# Mutating a nanobody against an Oceanospirillum gas vesicle protein

The surface this nanobody covers on its target, a gas vesicle protein from Oceanospirillum, consists of a loop running into a strand, together with parts of nearby strands. It offers exposed backbone, acidic side chains and some hydrophobic surface. All structures and effects on binding described here come from computation, and none has been measured.

Target sequence: MSNAVSNTAPQKDWFLESLVSTVNNTGIEIGITLQMDGFLVSGYIVNGGKYFDGFSNEFIGETAVHFGNDEALKTIQEAFGKYAEMYKPKNAEESSTDTANYIHLEGARFFNTAGAPIPNNRGMWWRGRIAEVNGFILGTLDVTEVPDA

Starting nanobody (VHH) sequence: QVQLQESGGGLVQPGGSLRLSCAASGFTINDYNMSWVRQAPGEGREWVSGIIQNSDSTDYADSVKGRFTIARDNVKNTLYLLMDSLKSDDTAVYYCAKLPLGGRPSSLASIDSWGQGTQVTVSS

Co-folded model of the target and the binder:
């Protein structure tokens, strides 16, 4: 009974999960390229708290241009701050809590068979499920000028 | 026994130029992301510039962009920082830094090896 159920569910790559957990617990940042269904995503694995702070700053910046200083923006900012706290221990003894189901990238760019990344700039904040990654390599993909040879 | 030895620091007037060198031994510098980091008196360390392994891809802190250039010479196994248009705010000890495989250059926490540093002083 239990064996049949386990064979139908995607399993997380234990090594990728370990890398993500290391990033969340130590604050090191690792360049990585993830193979997804039909595309690659390349960026730096960052602590989940850094992701929520970065996402919050971009979200607030875009929204504030249109709405100004209202209480809705303050409420959203406080909520994102609480999400970031999931990745910070409240004290040293609680540092073992993590959410190793997700991977957070800074500077994420998407590559398909055409080769050009989307976006073609600094990249974006990206959050994904570890269980949906088909494979990975260390390092970011570099879209620099390649001489004809 | 990774070793990094910086040189090329000194006293320079505002608007002047310097070239810092970092001789690496115990590893091939092209195989790792590399960075320059500086520390001004009484301040924390600040990432300055980085270069990606096996690539000409570089990045710079906003405070030095357009004035500093990071370069790598794989024959000499040496990292360089070419510093132009120097300002008094650039006064600091400059460190060469090595990242582990895949480590992000701008992440100070990710650095696994440091040089001893070379002093750069910009004053009139």
């Amino acid at each position: 009974m239990s064996n049949a159920v386990s064979n139908t569910a995607p399993q997380k790559d234990w090594f990728l999960e370990s890398l993500v957990s290391t990033v969340n617990n130590t604050g090191i940042e690792i360049g990585i390229t993830l193979q997804m269904d039909g595309f690659l995503v390349s960026g730096y694995i960052v602590n989940g708290g850094k992701y929520f702070d970065g996402f919050s700053n971009e979200f607030i910046g875009e929204t504030a241009v249109h709405f100004g200083n209202d209480e809705a923006l303050k409420t959203i900012q406080e909520a994102f701050g609480k999400y970031a706290e999931m990745y910070k221990p409240k004290n040293a003894e609680e540092s073992s809590t993590d959410t190793a189901n997700y991977i957070h990238l800074e500077g994420a760019r998407f590559f398909n068979t055409a080769g050009a990344p989307i976006p073609n700039n600094r990249g974006m904040w990206w959050r994904g499920r570890i269980a949906e990654v088909n494979g990975f390599i260390l390092g970011t993909l570099d879209v620099t000028e390649v001489p004809d040879a | 026994q990774v070793q990094l030895q910086e040189s090329g620091g000194g006293l320079v007037q505002p608007g002047g130029s310097l070239r810092l060198s970092c001789a690496a031994s115990g590893f091939t510098i092209n195989d790792y992301n590399m960075s320059w980091v500086r520390q001004a008196p009484g301040e924390g360390r600040e990432w300055v510039s980085g270069i990606i392994q096996n690539s000409d891809s570089t990045d710079y802190a906003d405070s030095v962009k357009g004035r500093f250039t990071i370069a790598r010479d794989n024959v000499k196994n040496t990292l360089y920082l070419l510093m132009d248009s120097l300002k008094s705010d650039d006064t600091a000890v400059y460190y060469c830094a090595k990242l582990p495989l895949g480590g992000r250059p701008s992440s100070l926490a990710s650095i696994d090896s440091w040089g001893q540093g070379t002093q750069v002083t910009v004053s009139s």

Residues are numbered sequentially along each chain, without an antibody numbering scheme.

The nanobody starts out touching the target mainly through CDR3, its third binding loop. Its G102 and R104 form backbone-to-backbone hydrogen bonds with target G31 and E29, respectively, and R104 also makes salt bridges with target E29 and E106. Binder P105, S107 and S110 rest against target Y44, E29 and I28, in that order. From CDR2, binder S55 hydrogen-bonds to target D142.

Every mutation is in the nanobody. Each mutant is built on, and compared with, the baseline, meaning the best design up to that point.

1. S57T with S110Y ranks far worse than the starting design. In the baseline, binder S57 only grazes target D142, while S110 lies against target I28 and hydrogen-bonds to the backbone of target E29. The mutant cannot be placed reliably on the target, so its contacts are unknown. Tyrosine may be too bulky for the serine's place, but the effects of the two mutations cannot be separated. Neither is kept.

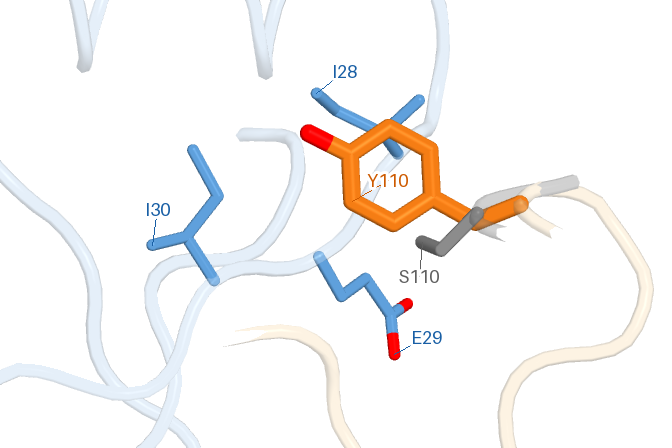
S110Y overlaid on the baseline pose, with the old side chain in gray, the new one in orange, and target I28, E29 and I30 in blue. These views use one predicted model apiece and draw its polar contacts as dashes; the text goes by what most predictions agree on, which may be fewer bonds.

2. S107N is predicted to be helpful and becomes the baseline. The serine simply rests against target E29. Asparagine hydrogen-bonds to the backbone of target G27 and E29 and lies against both I28 and E29. Its amide reaches farther than a hydroxyl and can both donate and accept hydrogen bonds, which probably suits a loop whose backbone groups are available for pairing.

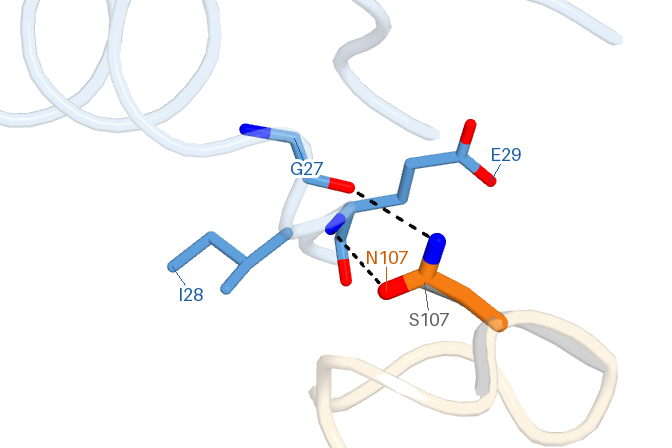
S107N beside target G27, I28 and E29.

3. Combining R104I and S110Y brings a large predicted loss, and the baseline stands. Binder R104 lies against target E29, Y44 and E106, pairing its positive charge with both glutamates, which isoleucine cannot do. The mutant also gives up the serine that bonds to the target E29 backbone. No dependable arrangement of the complex emerges, and either mutation could be responsible.

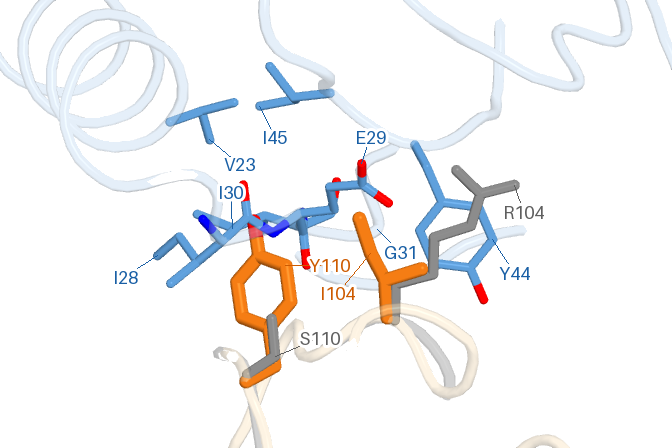
R104I and S110Y overlaid on the baseline pose, near target I28, E29, G31 and Y44.

4. I52Y with G102F ranks better, and both are carried forward. Binder F102 keeps the backbone hydrogen bond to target G31 and adds a ring that settles against target L138 and G139, although binder P105 loses its contact with target Y44. In CDR2, position 52 only brushes target Y44, whether as isoleucine or tyrosine. Burial of hydrophobic surface by F102 is the likelier source of the gain, though this mutant alone cannot establish that.

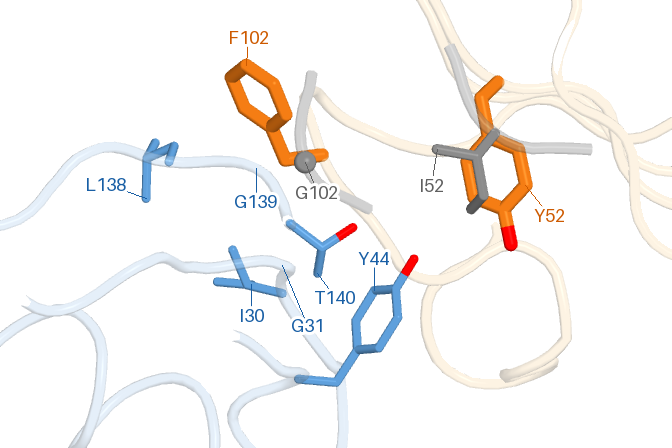
G102F and I52Y with target G31, Y44, L138 and G139.

5. R104I paired with A109L is predicted to destabilize the complex greatly, so both are dropped. The arginine's salt bridges to target E29 and E106 are again impossible, and a larger leucine replaces an alanine that only skims target G27 and I28. With no trustworthy placement for the mutant, lost charge and added crowding both remain plausible causes.

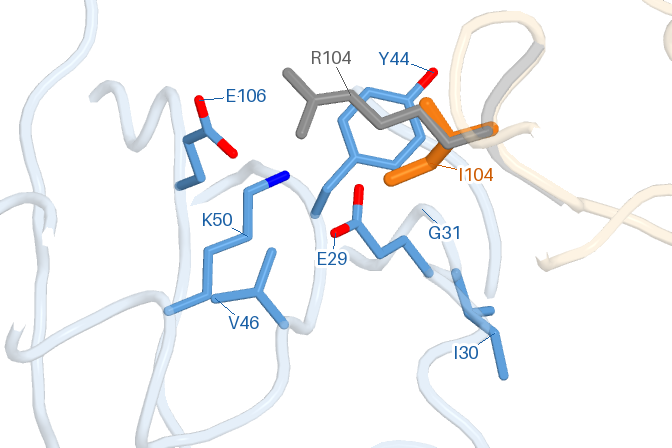
R104I overlaid on the baseline pose, among target E29, Y44, K50 and E106.

6. L101P ranks worse and is not kept. Neither leucine nor proline at this CDR3 position makes a lasting contact with the target, so the contacts do not explain the result. Proline restricts the backbone and might disturb the loop next to binder F102.

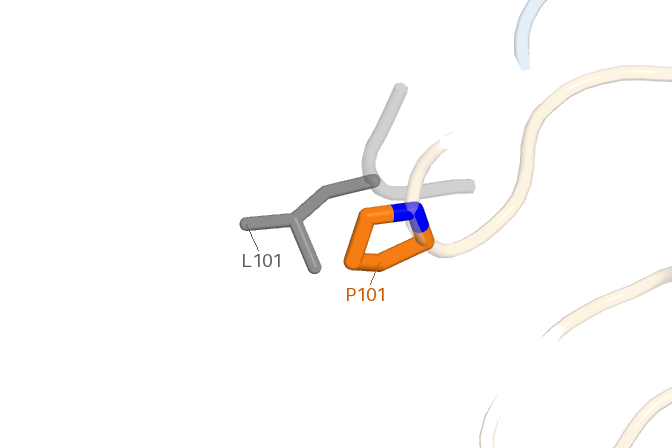
L101P, with no target residue close enough to be drawn.

7. Together, Y52R and F102G are predicted to be harmful, leaving the baseline unchanged. Where the tyrosine hardly reaches the target, R52 hydrogen-bonds to target T140 and forms a salt bridge with target D142, and binder S55 regains its hydrogen bond to D142. Meanwhile, G102 keeps the backbone bond to target G31 but loses the contact with target L138 and G139. The new polar contacts apparently do not make up for the missing ring, perhaps because polar groups must shed water before they can pair.

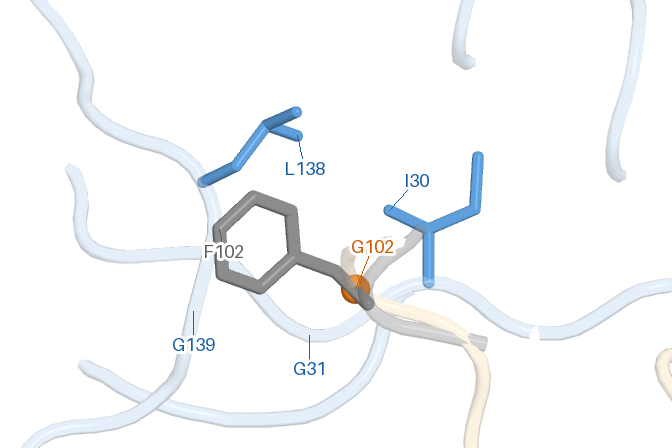
F102G with target I30, G31, L138 and G139.

8. P100L yields a predicted gain and joins the baseline. The proline has no consistent contact with the target, whereas leucine reaches target I28. Two aliphatic side chains can shield each other from water, which offers a simple explanation. Removing proline may also let CDR3 adjust its backbone.

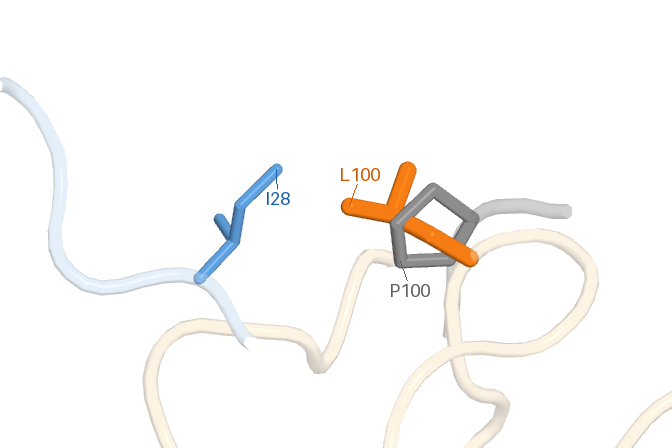
P100L beside target I28.

9. The mutant carrying F102S and S110F ranks far worse and is discarded. Serine at 102 lacks the ring that covers target L138 and G139, and phenylalanine at 110 puts a large nonpolar group where a small residue bonds to the target E29 backbone. The modelled complex is too uncertain to show new contacts. Every aromatic tried at 110 accompanies a large predicted loss, but always alongside another mutation.

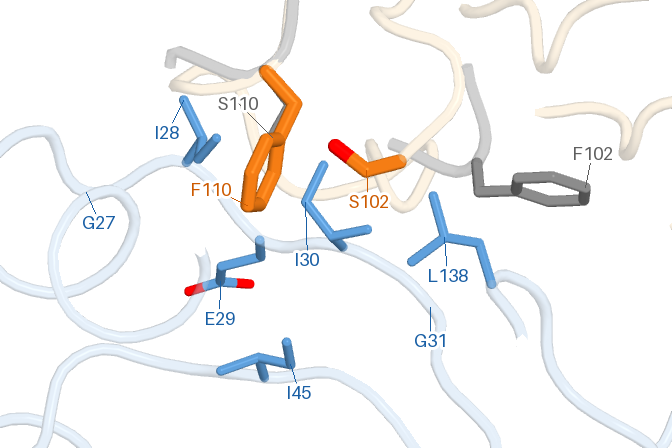
F102S and S110F overlaid on the baseline pose, near target I28, E29, G31 and L138.

10. N107G is predicted to destabilize the complex, so the asparagine stays. Glycine loses the hydrogen bonds to the backbone of target G27 and E29 and has no persistent contact of its own. Binder P105 now meets target Y44 and binder A109 meets target E29, but these additions do not appear to replace the amide's hold on the loop.

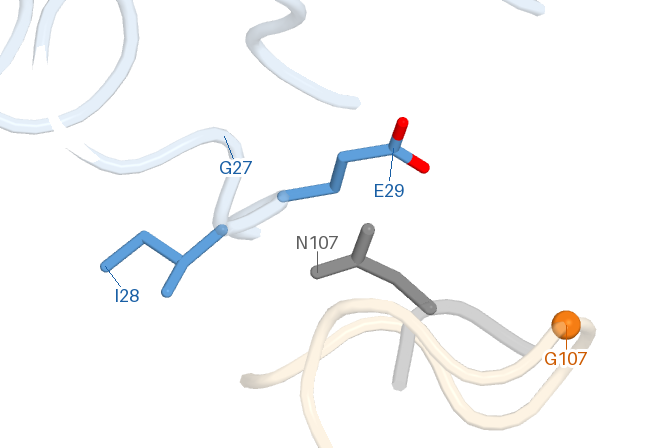
N107G with target G27, I28 and E29.

11. R104Y on its own produces a large predicted loss and is rejected. The mutant has no well-defined position on the target. Tyrosine could in principle lie against target Y44, but it cannot form salt bridges with target E29 and E106. This single mutation shows that the predictions depend on R104, probably for its charge and reach, even though the like charge of target K50 lies nearby.

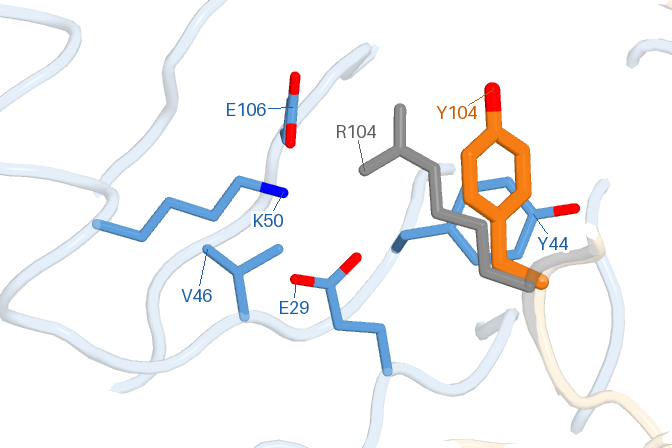
R104Y overlaid on the baseline pose, among target E29, Y44, V46, K50 and E106.

12. F102G alone ranks worse, and phenylalanine is retained. The backbone hydrogen bond to target G31 survives, while the contact with target L138 and G139 disappears. Because binder Y52 is unchanged, this mutant isolates position 102 and supports the inference that the ring contributes to the gain in mutant 4.

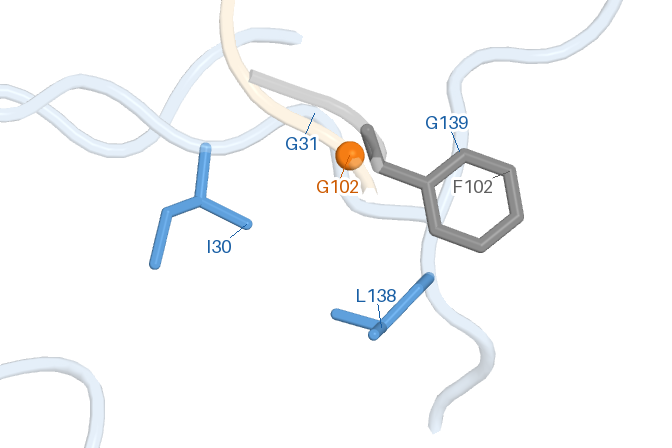
F102G beside target I30, G31, L138 and G139.

13. L100I is predicted to be harmless, ranking about level with the baseline, which keeps its leucine. Both side chains rest against target I28. They have the same size but branch differently, so this contact seems to depend more on hydrophobic character than on exact shape.

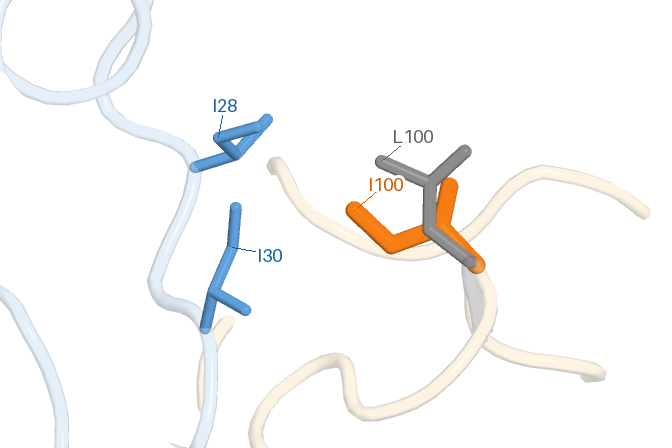
L100I with target I28 and I30.

14. R104N with N107E is predicted to be very harmful, and neither is adopted. Asparagine at 104 is short and neutral, so it cannot reproduce the salt bridges to target E29 and E106. Glutamate at 107 would replace the hydrogen-bonding amide with a negative charge beside target E29. Both seem ill suited to an acidic patch, but the mutant gives no reliable structure, and their shares of the loss are unknown.

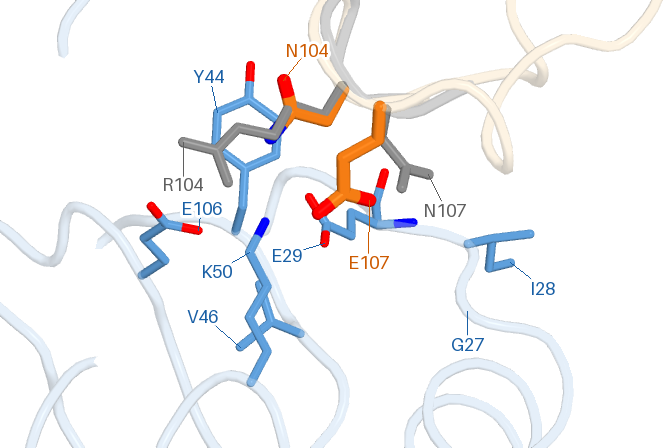
R104N and N107E overlaid on the baseline pose, near target G27, E29, Y44 and E106.

15. N107Y ranks far worse, and the baseline holds. The asparagine fits against target I28 and E29 and bonds to the loop's backbone, whereas the tyrosine mutant cannot be positioned with confidence. Since glycine here causes a milder loss, missing hydrogen bonds are probably only part of the cause, and the ring may also be too large for the space.

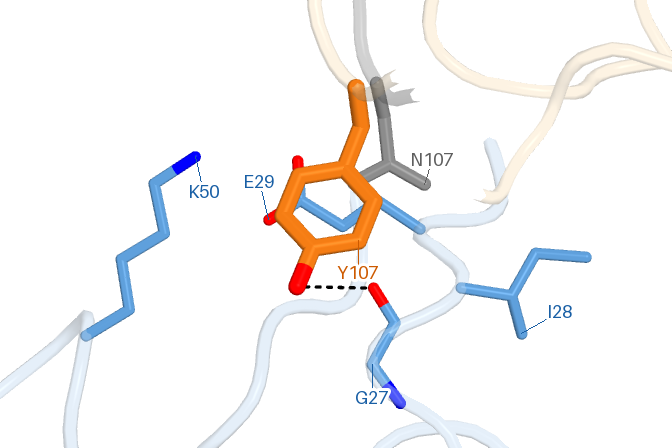
N107Y with target G27, I28, E29 and K50.

The best design overall is mutant 8, which carries I52Y, P100L, G102F and S107N. It ranks far better than the starting nanobody, and its interface is predicted with moderate confidence.

Final sequence: QVQLQESGGGLVQPGGSLRLSCAASGFTINDYNMSWVRQAPGEGREWVSGIYQNSDSTDYADSVKGRFTIARDNVKNTLYLLMDSLKSDDTAVYYCAKLLLFGRPSNLASIDSWGQGTQVTVSS

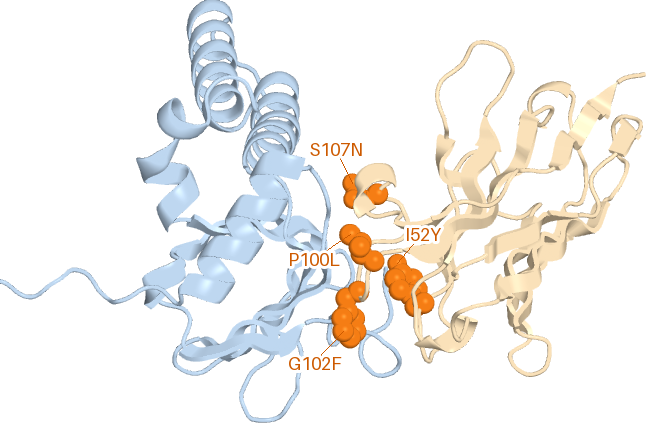
The whole final complex, with the target in pale blue, the binder in pale orange, and side chains that differ from the start as orange spheres.

Against this target, the predictions favor a CDR3 that hydrogen-bonds to the backbone of target G27, E29 and G31 while its side chains match the surrounding surface. At binder position 104 they favor arginine, long and positively charged, to pair with target E29 and E106 and lie against target Y44. At 107 they prefer the compact amide of asparagine to serine, glycine or tyrosine. They also reward hydrophobic contact, with phenylalanine at 102 against target L138 and G139, and leucine or isoleucine at 100 against target I28.

Small residues are the cautious choice at binder 109 and 110, where alanine touches target I28 and serine bonds to the target E29 backbone, although neither position is tested alone. The value of Y52 in CDR2 is likewise unresolved. The predictions argue against removing the positive charge at 104, putting an aromatic ring or glycine at 107, introducing proline at 101, or trading the ring at 102 for polar contacts in CDR2.